A nanobody against an HSP20-like chaperone

The landmark of this site is a phenylalanine in a helix of the target, with a tryptophan just beyond it and a strand and lysine-bearing loop just before. The target is an HSP20-like chaperone from Chytridiomycota incertae sedis, possibly a single domain of it. All structures and binding outcomes here are computed, not measured.

Target: MLAPTVLWAQRTNEIFITIDLMDIENPTVNLTAEKLYFQGRSLGKDYEVELKFFNKIDPEASKQSITPRNAFFILIKEEKEKEYWPRLLEAKGKLHYLKTDFGRWKDEDDDDDVPNPMEGLDFSQVS

Starting nanobody: QVQLQESGGGLVQPGGSLRLSCIASGRTFSIDAMGWFRQVPGKERTFVSGIGLDDGDTYYVNSVKGRFTISRDRAKNTVYLQMNSLKPEDTAVYYCAALGGNRPPKYWGQGTQVTVSS

Co-folded model of the target and the binder:
């Protein structure tokens, strides 16, 4: 099992996560308040990742979209109108698979509320 | 705390080159990537290029691929942005940021002006 590249960015009330795999087959997604688990097959290889979050999200309000380009998640933070999370994951260390989604990045002082769409957009591919 | 110091901006003609530098100092063990963003007045700051300080992986926005090259000197916690074949649309204030995969961009420089004009 390989770890996929995971891109992420945040807003005041949301977290965006992209699993950077094309043409995902047989996906398994388990989302709880504390973690996102993903497993799937892409281009003949099997991938798996577990993201144990720094703080809690609301899985019932959160959305996902798996397309030929990627698996995209909009996760809703459980606590609203709080400062940005200091990191995505509970673990403090560096993680080789985890990258900043620069296309969706927004400074905390510039943040606006963003509607939670049914389908994900991948700004990292548009810029 | 991490402090970022940028240099290398200026005025050049279209087709010209500039090299930006950014030195990180302070508690640099807390960062694992550095990057460049740019801002045109009245618009949001946008990503230009980034580099992992440990792995050396590079990232570019499509509009600068083939023209800009980011590099690092890991021993000095310094990154460079070599900007070749500059166009008027590259005119902006360029900001250095310290960022990380598990951490959002948190530290910013003051910016350096790049102006591409005949």
């Amino acid at each position: 099992m390989l770890a996929p590249t995971v891109l992420w960015a945040q807003r005041t009330n949301e977290i965006f996560i992209t699993i950077d795999l094309m043409d995902i087959e047989n996906p398994t997604v388990n989302l709880t308040a504390e973690k996102l688990y993903f497993q799937g097959r892409s281009l003949g290889k099997d991938y798996e990742v577990e993201l144990k979050f720094f703080n809690k999200i609301d899985p019932e309000a959160s959305k996902q979209s798996i397309t030929p380009r990627n698996a995209f998640f909009i996760l809703i933070k459980e606590e609203k109108e709080k400062e940005y999370w200091p990191r995505l994951l509970e673990a403090k260390g560096k993680l080789h698979y985890l990258k900043t989604d620069f296309g969706r990045w927004k400074d905390e002082d510039d943040d606006d509320d963003v509607p939670n769409p049914m389908e994900g957009l991948d700004f990292s591919q548009v810029s | 705390q991490v402090q970022l110091q940028e240099s290398g901006g200026g005025l050049v003609q279209p087709g010209g080159s500039l090299r930006l530098s950014c030195i990180a100092s302070g508690r640099t063990f807390s960062i694992d990537a550095m990057g460049w963003f740019r801002q045109v007045p009245g618009k949001e700051r946008t990503f230009v290029s980034g580099i992992g300080l440990d792995d050396g992986d590079t990232y570019y926005v499509n509009s600068v691929k083939g023209r800009f090259t980011i590099s690092r000197d890991r021993a000095k916690n310094t990154v460079y942005l070599q900007m070749n074949s500059l166009k008027p649309e590259d005119t902006a204030v360029y900001y250095c940021a310290a960022l990380g995969g598990n951490r959002p961009p948190k530290y910013w420089g003051q910016g350096t002006q790049v102006t591409v004009s005949s």

Numbering runs sequentially along each chain, without an antibody scheme, and mutations are always in the binder. At the start, the binder's framework covers target Phe102 and Trp105, its CDR2 aspartates pair with target Lys94 and Lys99, and its CDR3 lies against target Trp8 and the loop around Leu88.

1. Asp54Ser/Asn102Lys changes a CDR2 aspartate that forms a salt bridge with target Lys94, and a CDR3 asparagine that hydrogen bonds to the backbone of target Leu88, Leu89 and Ala91. This binder is predicted to underperform the running best, still the starting design, by a wide margin. It has no reliable pose. Removing an acid and adding a base may both be costly beside so many positive target residues.

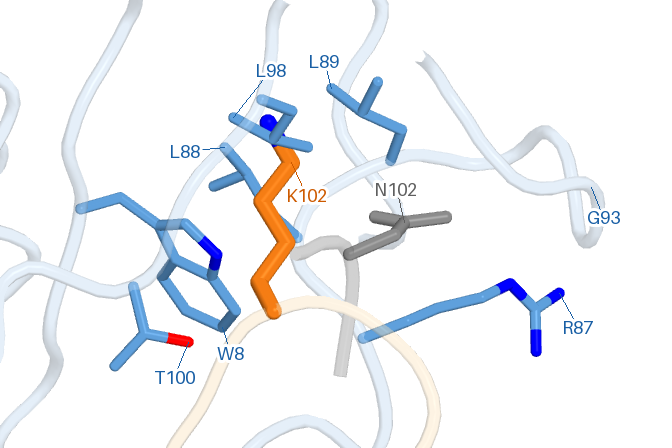
Asn102Lys, overlaid on the earlier pose, near target Arg87, Leu88 and Leu89, with the old side chain gray, the new one orange and target residues blue. Each close-up shows one of several predicted models, with close polar atoms joined by dashes; the text goes by what most predictions agree on, which may be fewer bonds.

2. Asp32Asn alters a CDR1 residue resting against target Lys94. It yields a looser predicted binder, whose placement is uncertain. The two side chains are nearly the same size, so I suspect the negative charge helps near that lysine.

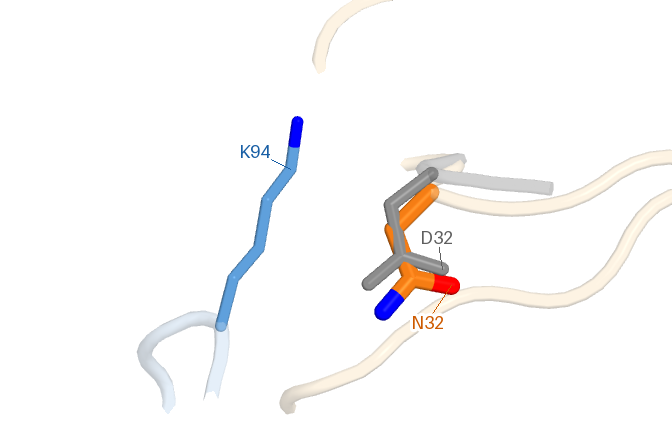
Asp32Asn, overlaid on the earlier pose, with target Lys94.

3. Ala33Gln lengthens a CDR1 side chain that has no consistent contact with the target. The modelled interface is plausibly more stable, and this becomes the running best. The glutamine lies against target Lys99 and Phe102 and hydrogen bonds to both the backbone and side chain of target Thr100. It apparently reaches polar partners that alanine cannot.

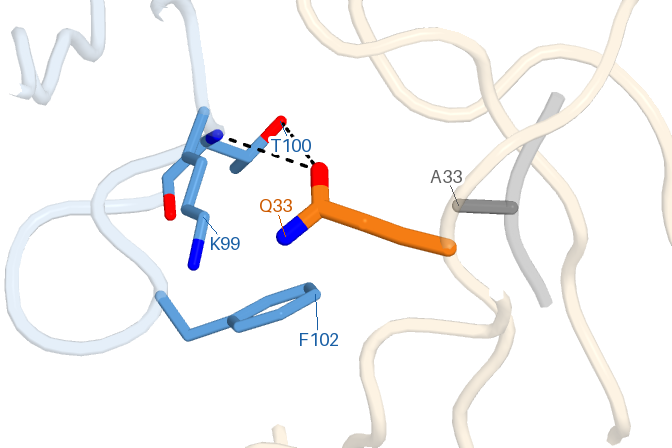
Ala33Gln with target Lys99, Thr100 and Phe102.

4. Leu99Val/Gly101Arg changes two CDR3 residues: the leucine touches target Thr100 and Phe102, and the glycine backbone hydrogen bonds to target Trp8. The mutant is expected to grip the target less firmly than the running best. No dependable pose emerges. Valine may be too short, or arginine unwelcome among the target's lysines.

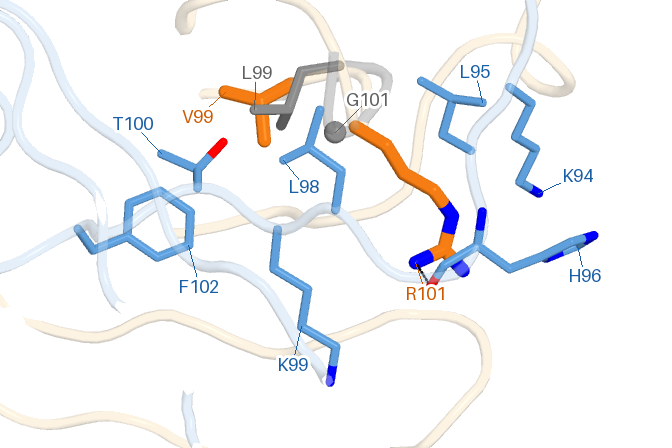
Leu99Val/Gly101Arg with target Lys94, Leu98, Thr100 and Phe102.

5. Ile31Leu/Asn102His swaps a CDR1 residue that only grazes target Lys94, along with the asparagine bonded to the target's Leu88 loop. Predicted affinity goes down. The model cannot place this binder with confidence, so there are no contacts to show which mutation is responsible.

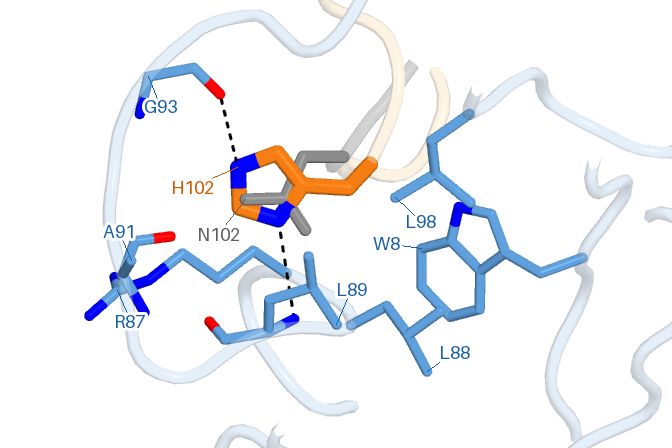
Asn102His with target Trp8, Arg87, Leu88 and Leu89.

6. Phe29Tyr/Gly101Pro alters another CDR1 residue at the fringe of target Lys94, and the glycine bonded to target Trp8. This binder is predicted to fall far short of the running best, and its pose is unresolved. Proline restricts the backbone and has no amide hydrogen, which could disturb CDR3, though the tyrosine is not tested separately.

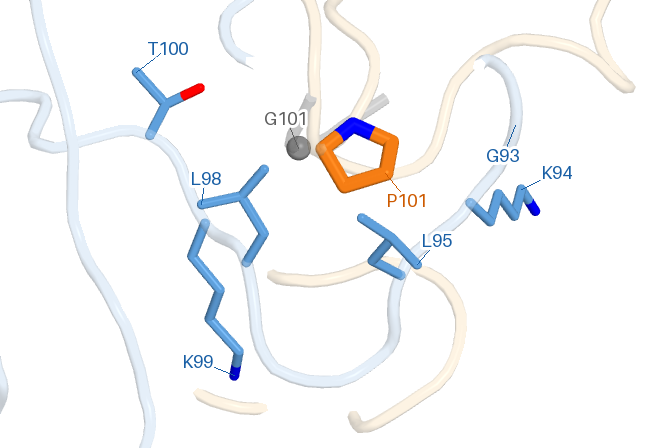
Gly101Pro with target Lys94, Leu95 and Leu98.

7. Gly52Tyr/Arg103Glu replaces a CDR2 glycine with no steady partner and a CDR3 arginine that sits against the like charge of target Arg87. The pair yields a tighter predicted binder and is carried forward. The tyrosine lies along target Lys99 and Phe102 and hydrogen bonds to the backbone of target Thr100, while the glutamate only brushes the target. Added contact and relief of repulsion could both contribute.

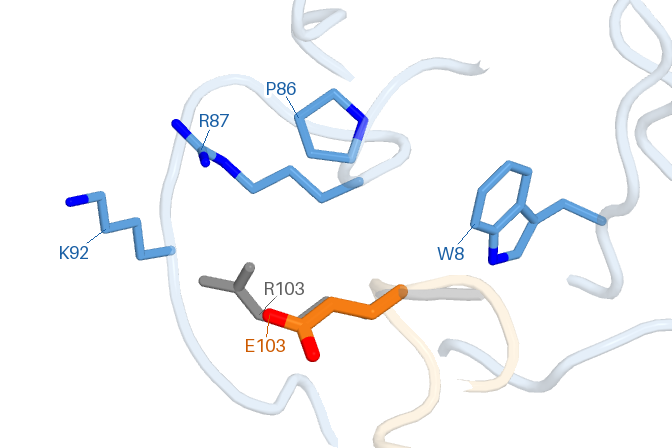
Arg103Glu with target Trp8, Pro86, Arg87 and Lys92.

8. Leu99Tyr/Gly101Phe puts aromatic rings in place of the leucine on target Thr100 and Phe102 and the glycine at target Trp8. The modelled interface is plausibly much less stable. The tyrosine keeps only target Phe102, the new phenylalanine finds no lasting partner, and binder Gln33 loses its bonds to target Thr100. The rings seem to unseat their neighbours.

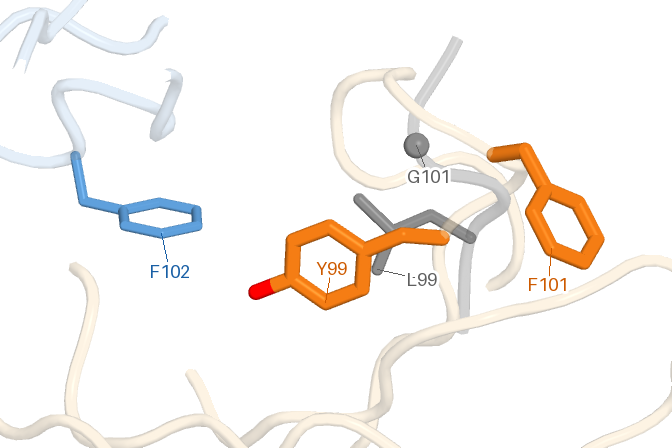
Leu99Tyr/Gly101Phe with target Phe102, the old binder overlaid on the new pose.

9. Gly101His/Asn102Trp changes the same glycine and the adjacent asparagine, whose backbone bonds now extend to target Gly93. The mutant is expected to grip about as firmly as the running best, which stays. The histidine meets target Lys94, and the tryptophan lies against target Arg87, Lys92 and Gly93. The old hydrogen bonds vanish, perhaps offset by this packing and by a new bond from binder Trp108 to target Asp107.

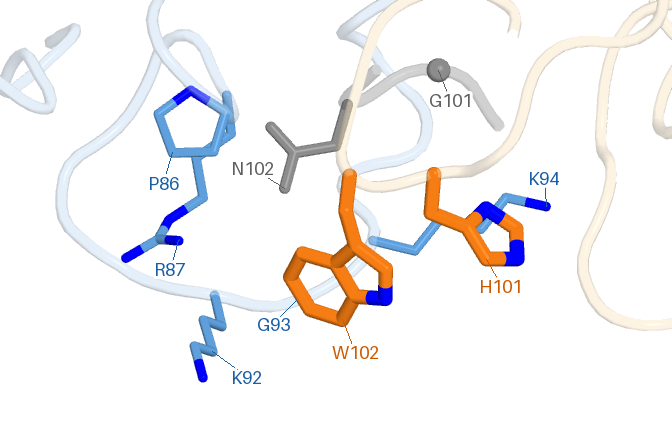
Gly101His/Asn102Trp with target Arg87, Lys92, Gly93 and Lys94, the old binder overlaid on the new pose.

10. Gln33Tyr/Tyr59Lys replaces the glutamine bonded to target Thr100 and a CDR2 tyrosine covering target Phe102 and Gly103. Predicted affinity is essentially flat, and the running best is unchanged. The lysine makes no stable contact, but the new tyrosine reaches target Phe102 and binder Asp32 gains a salt bridge to target Lys94. These gains may balance the losses.

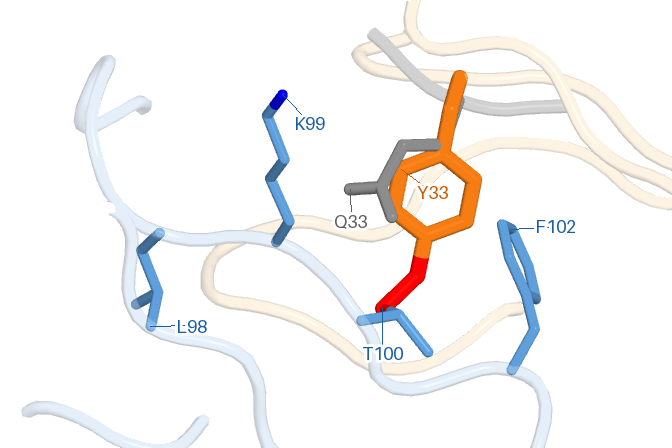
Gln33Tyr with target Lys99, Thr100 and Phe102.

11. Gly50Ile/Pro105Ala changes a CDR2 glycine just within reach of target Phe102 and a CDR3 proline resting on target Trp105. This binder is predicted to underperform the running best. Both new residues touch those same partners, but binder Gln33 and Tyr52 lose hydrogen bonds to target Thr100. The isoleucine may crowd them, or CDR3 may miss the proline's stiffness.

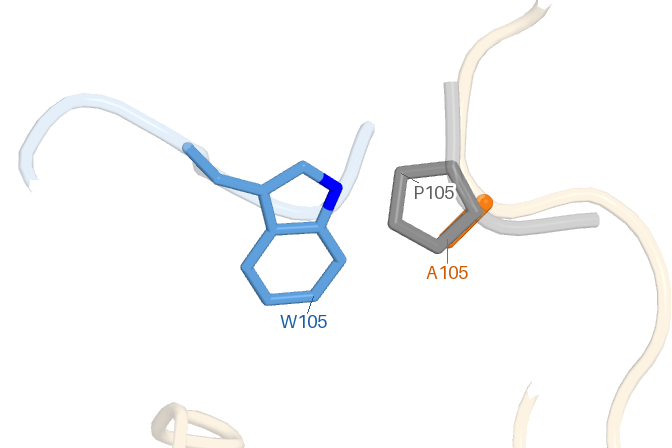
Pro105Ala with target Trp105.

12. Gly50Phe/Asn102Tyr enlarges both the glycine beside target Phe102 and the asparagine in the target's Leu88 loop. It yields a far looser predicted binder with no trustworthy pose. Since a mutant with tryptophan at binder position 102 holds level, bulk there is an incomplete explanation, and crowding at position 50 is a reasonable suspect.

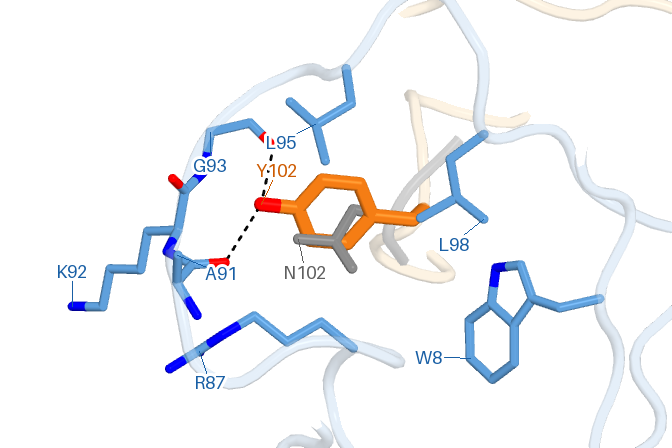
Asn102Tyr with target Trp8, Arg87, Lys92 and Leu98.

13. Gln33Asn/Gly50Thr shortens the amide bonded to target Thr100 and again replaces the glycine near target Phe102. The modelled interface is plausibly less stable. The threonine contacts that phenylalanine, but binder Tyr59 loses it, and the asparagine only skims it and makes no bond to target Thr100. The shorter amide probably lacks the reach, and the threonine may displace its neighbours.

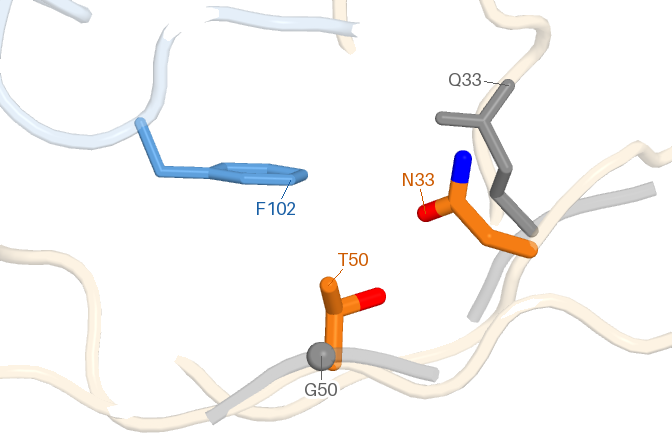
Gln33Asn/Gly50Thr with target Phe102, the old binder overlaid on the new pose.

14. Gln33Met/Asn102His replaces the amides that bond to target Thr100 and the target's Leu88 loop. The mutant is expected to grip far less firmly than the running best. Histidine preserves most of the loop bonds, whereas methionine only touches target Phe102, and binder Tyr52 and Tyr59 both leave that ring. The damage seems to lie around position 33, although neither mutation is isolated.

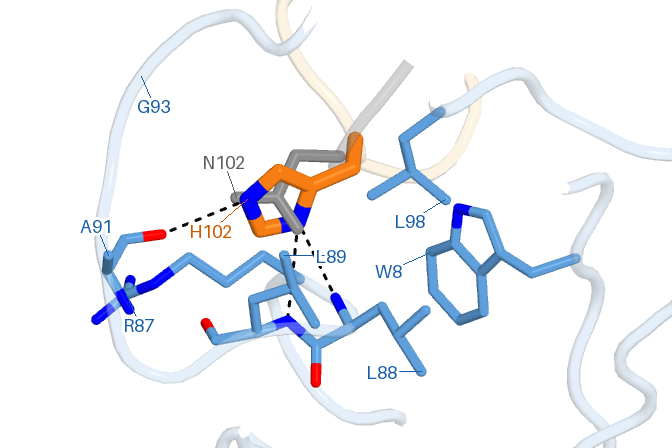
Asn102His with target Trp8, Arg87, Leu88 and Leu89.

15. Leu99Trp/Gly101Ser returns to the leucine on target Thr100 and Phe102 and the glycine bonded to target Trp8. Predicted affinity rises sharply, making this the running best. The tryptophan keeps both of leucine's partners and adds a hydrogen bond to target Thr100. The serine retains the Trp8 bond and adds bonds to the backbone of target Leu95 and Leu98. Both plausibly help by adding polar contacts while preserving the old ones, even though binder Glu44 loses its salt bridge to target Lys106.

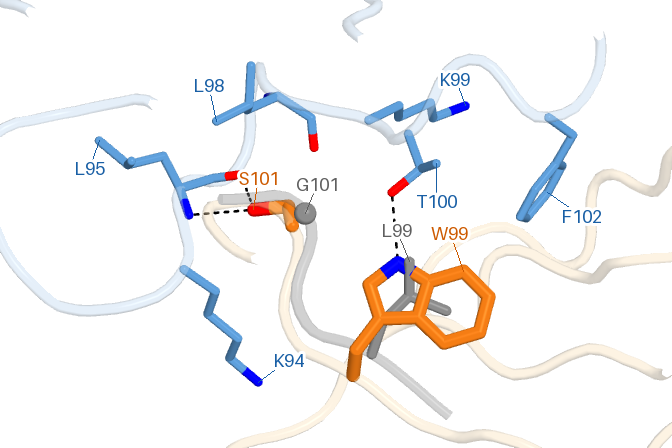
Leu99Trp/Gly101Ser with target Leu95, Leu98, Thr100 and Phe102.

16. Gln33Glu/Ser101Met changes the glutamine bonded to target Thr100 and the serine bonded to target Trp8, Leu95 and Leu98. This binder is predicted to trail the running best by a long way. The pose shifts, with the glutamate disengaged and the methionine against target Lys94. Neither side chain can donate a hydrogen bond as its predecessor could, which likely matters where the partners are backbone carbonyls.

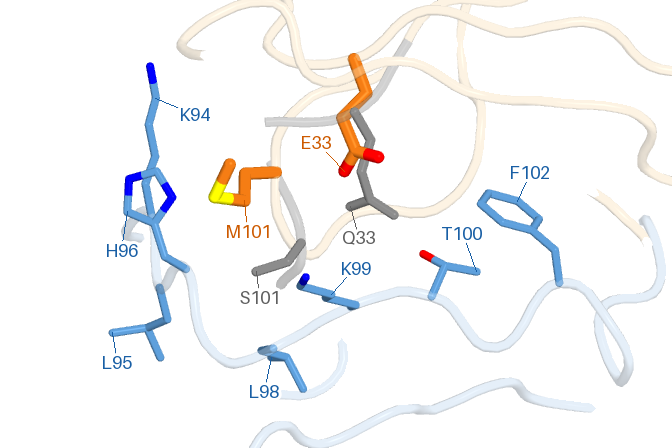
Gln33Glu/Ser101Met with target Lys94, Leu95, Leu98 and Thr100.

17. Ile51Asn/Tyr52Lys alters a CDR2 isoleucine in marginal contact with target Phe102 and the tyrosine spanning target Lys99, Thr100 and Phe102. It yields a much looser predicted binder. Neither new residue holds on to the target, and binder Gln33 loses its bonds to target Thr100. Lysine may be repelled by target Lys99, and losing the isoleucine could loosen CDR2 itself.

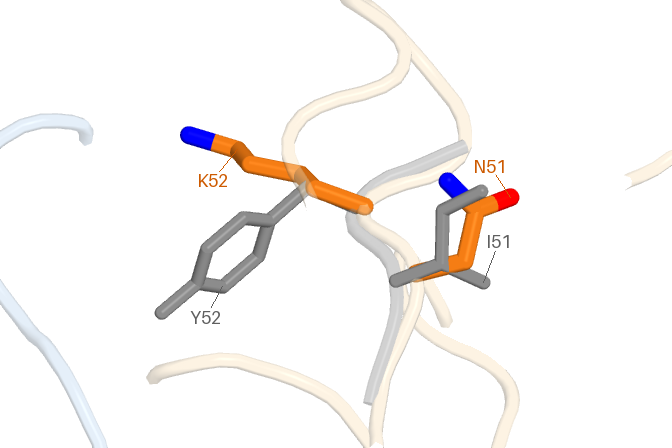
Ile51Asn/Tyr52Lys, the old binder overlaid on the new pose, with no target residue near enough to draw.

18. Asn102Ile replaces the asparagine that nestles among target Arg87, Leu89, Leu95 and Leu98 and bonds to the loop's backbone. The modelled interface is plausibly less stable. Isoleucine keeps that packing and the main-chain bond to target Leu88, but loses the side-chain bonds to target Leu88, Leu89, Ala91 and Gly93. Its hydrophobic contact apparently does not repay that loss.

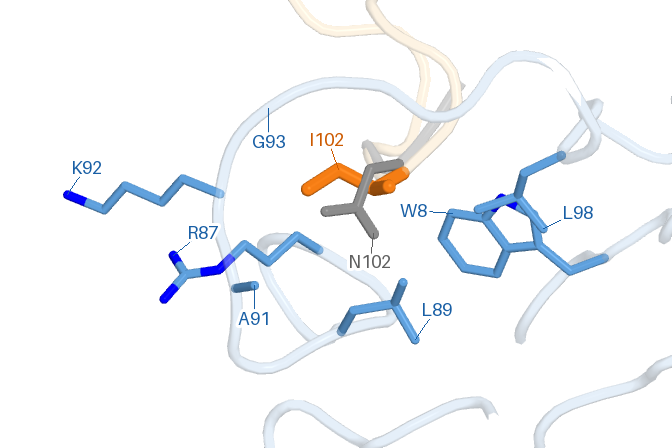
Asn102Ile with target Arg87, Leu89, Ala91 and Gly93.

The best design overall is mutant 15, carrying Ala33Gln/Gly52Tyr/Leu99Trp/Gly101Ser/Arg103Glu. It is predicted to bind far better than the starting nanobody, with a confidently modelled interface.

Final nanobody: QVQLQESGGGLVQPGGSLRLSCIASGRTFSIDQMGWFRQVPGKERTFVSGIYLDDGDTYYVNSVKGRFTISRDRAKNTVYLQMNSLKPEDTAVYYCAAWGSNEPPKYWGQGTQVTVSS

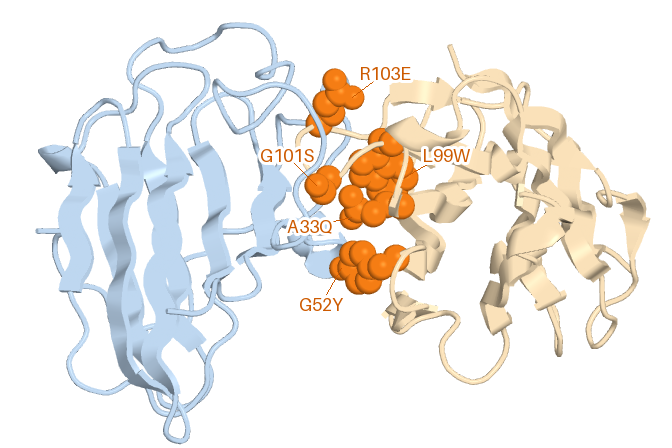
The final complex, with the target pale blue, the binder pale orange and the side chains that differ from the start as orange spheres.

The predictions favor a binder that surrounds target Phe102 with aromatic rings, here Phe47, Tyr52, Tyr59 and Trp99, and covers target Trp105 with Phe37, Phe47 and Pro105. Alongside that packing, they favor hydrogen bonds to target Thr100 from a long amide at binder position 33, tyrosine at 52 and tryptophan at 99. In CDR3, small polar side chains do best, with Ser101 and Asn102 bonding to the target backbone between Leu88 and Leu98. Acids at binder positions 32 and 55 suit target Lys94 and Lys99, and glutamate at 103 avoids a like charge beside target Arg87.

The predictions disfavor new positive charges facing this basic stretch, side chains added at binder position 50, proline or most large residues at 101, and a purely aliphatic replacement at 102. Most of these preferences come from paired mutations, and only Gln33, Asp32 and Asn102 are supported by single ones. Aromatic replacements at 33 and 102 can hold level in some combinations, but neither improves the predicted binding.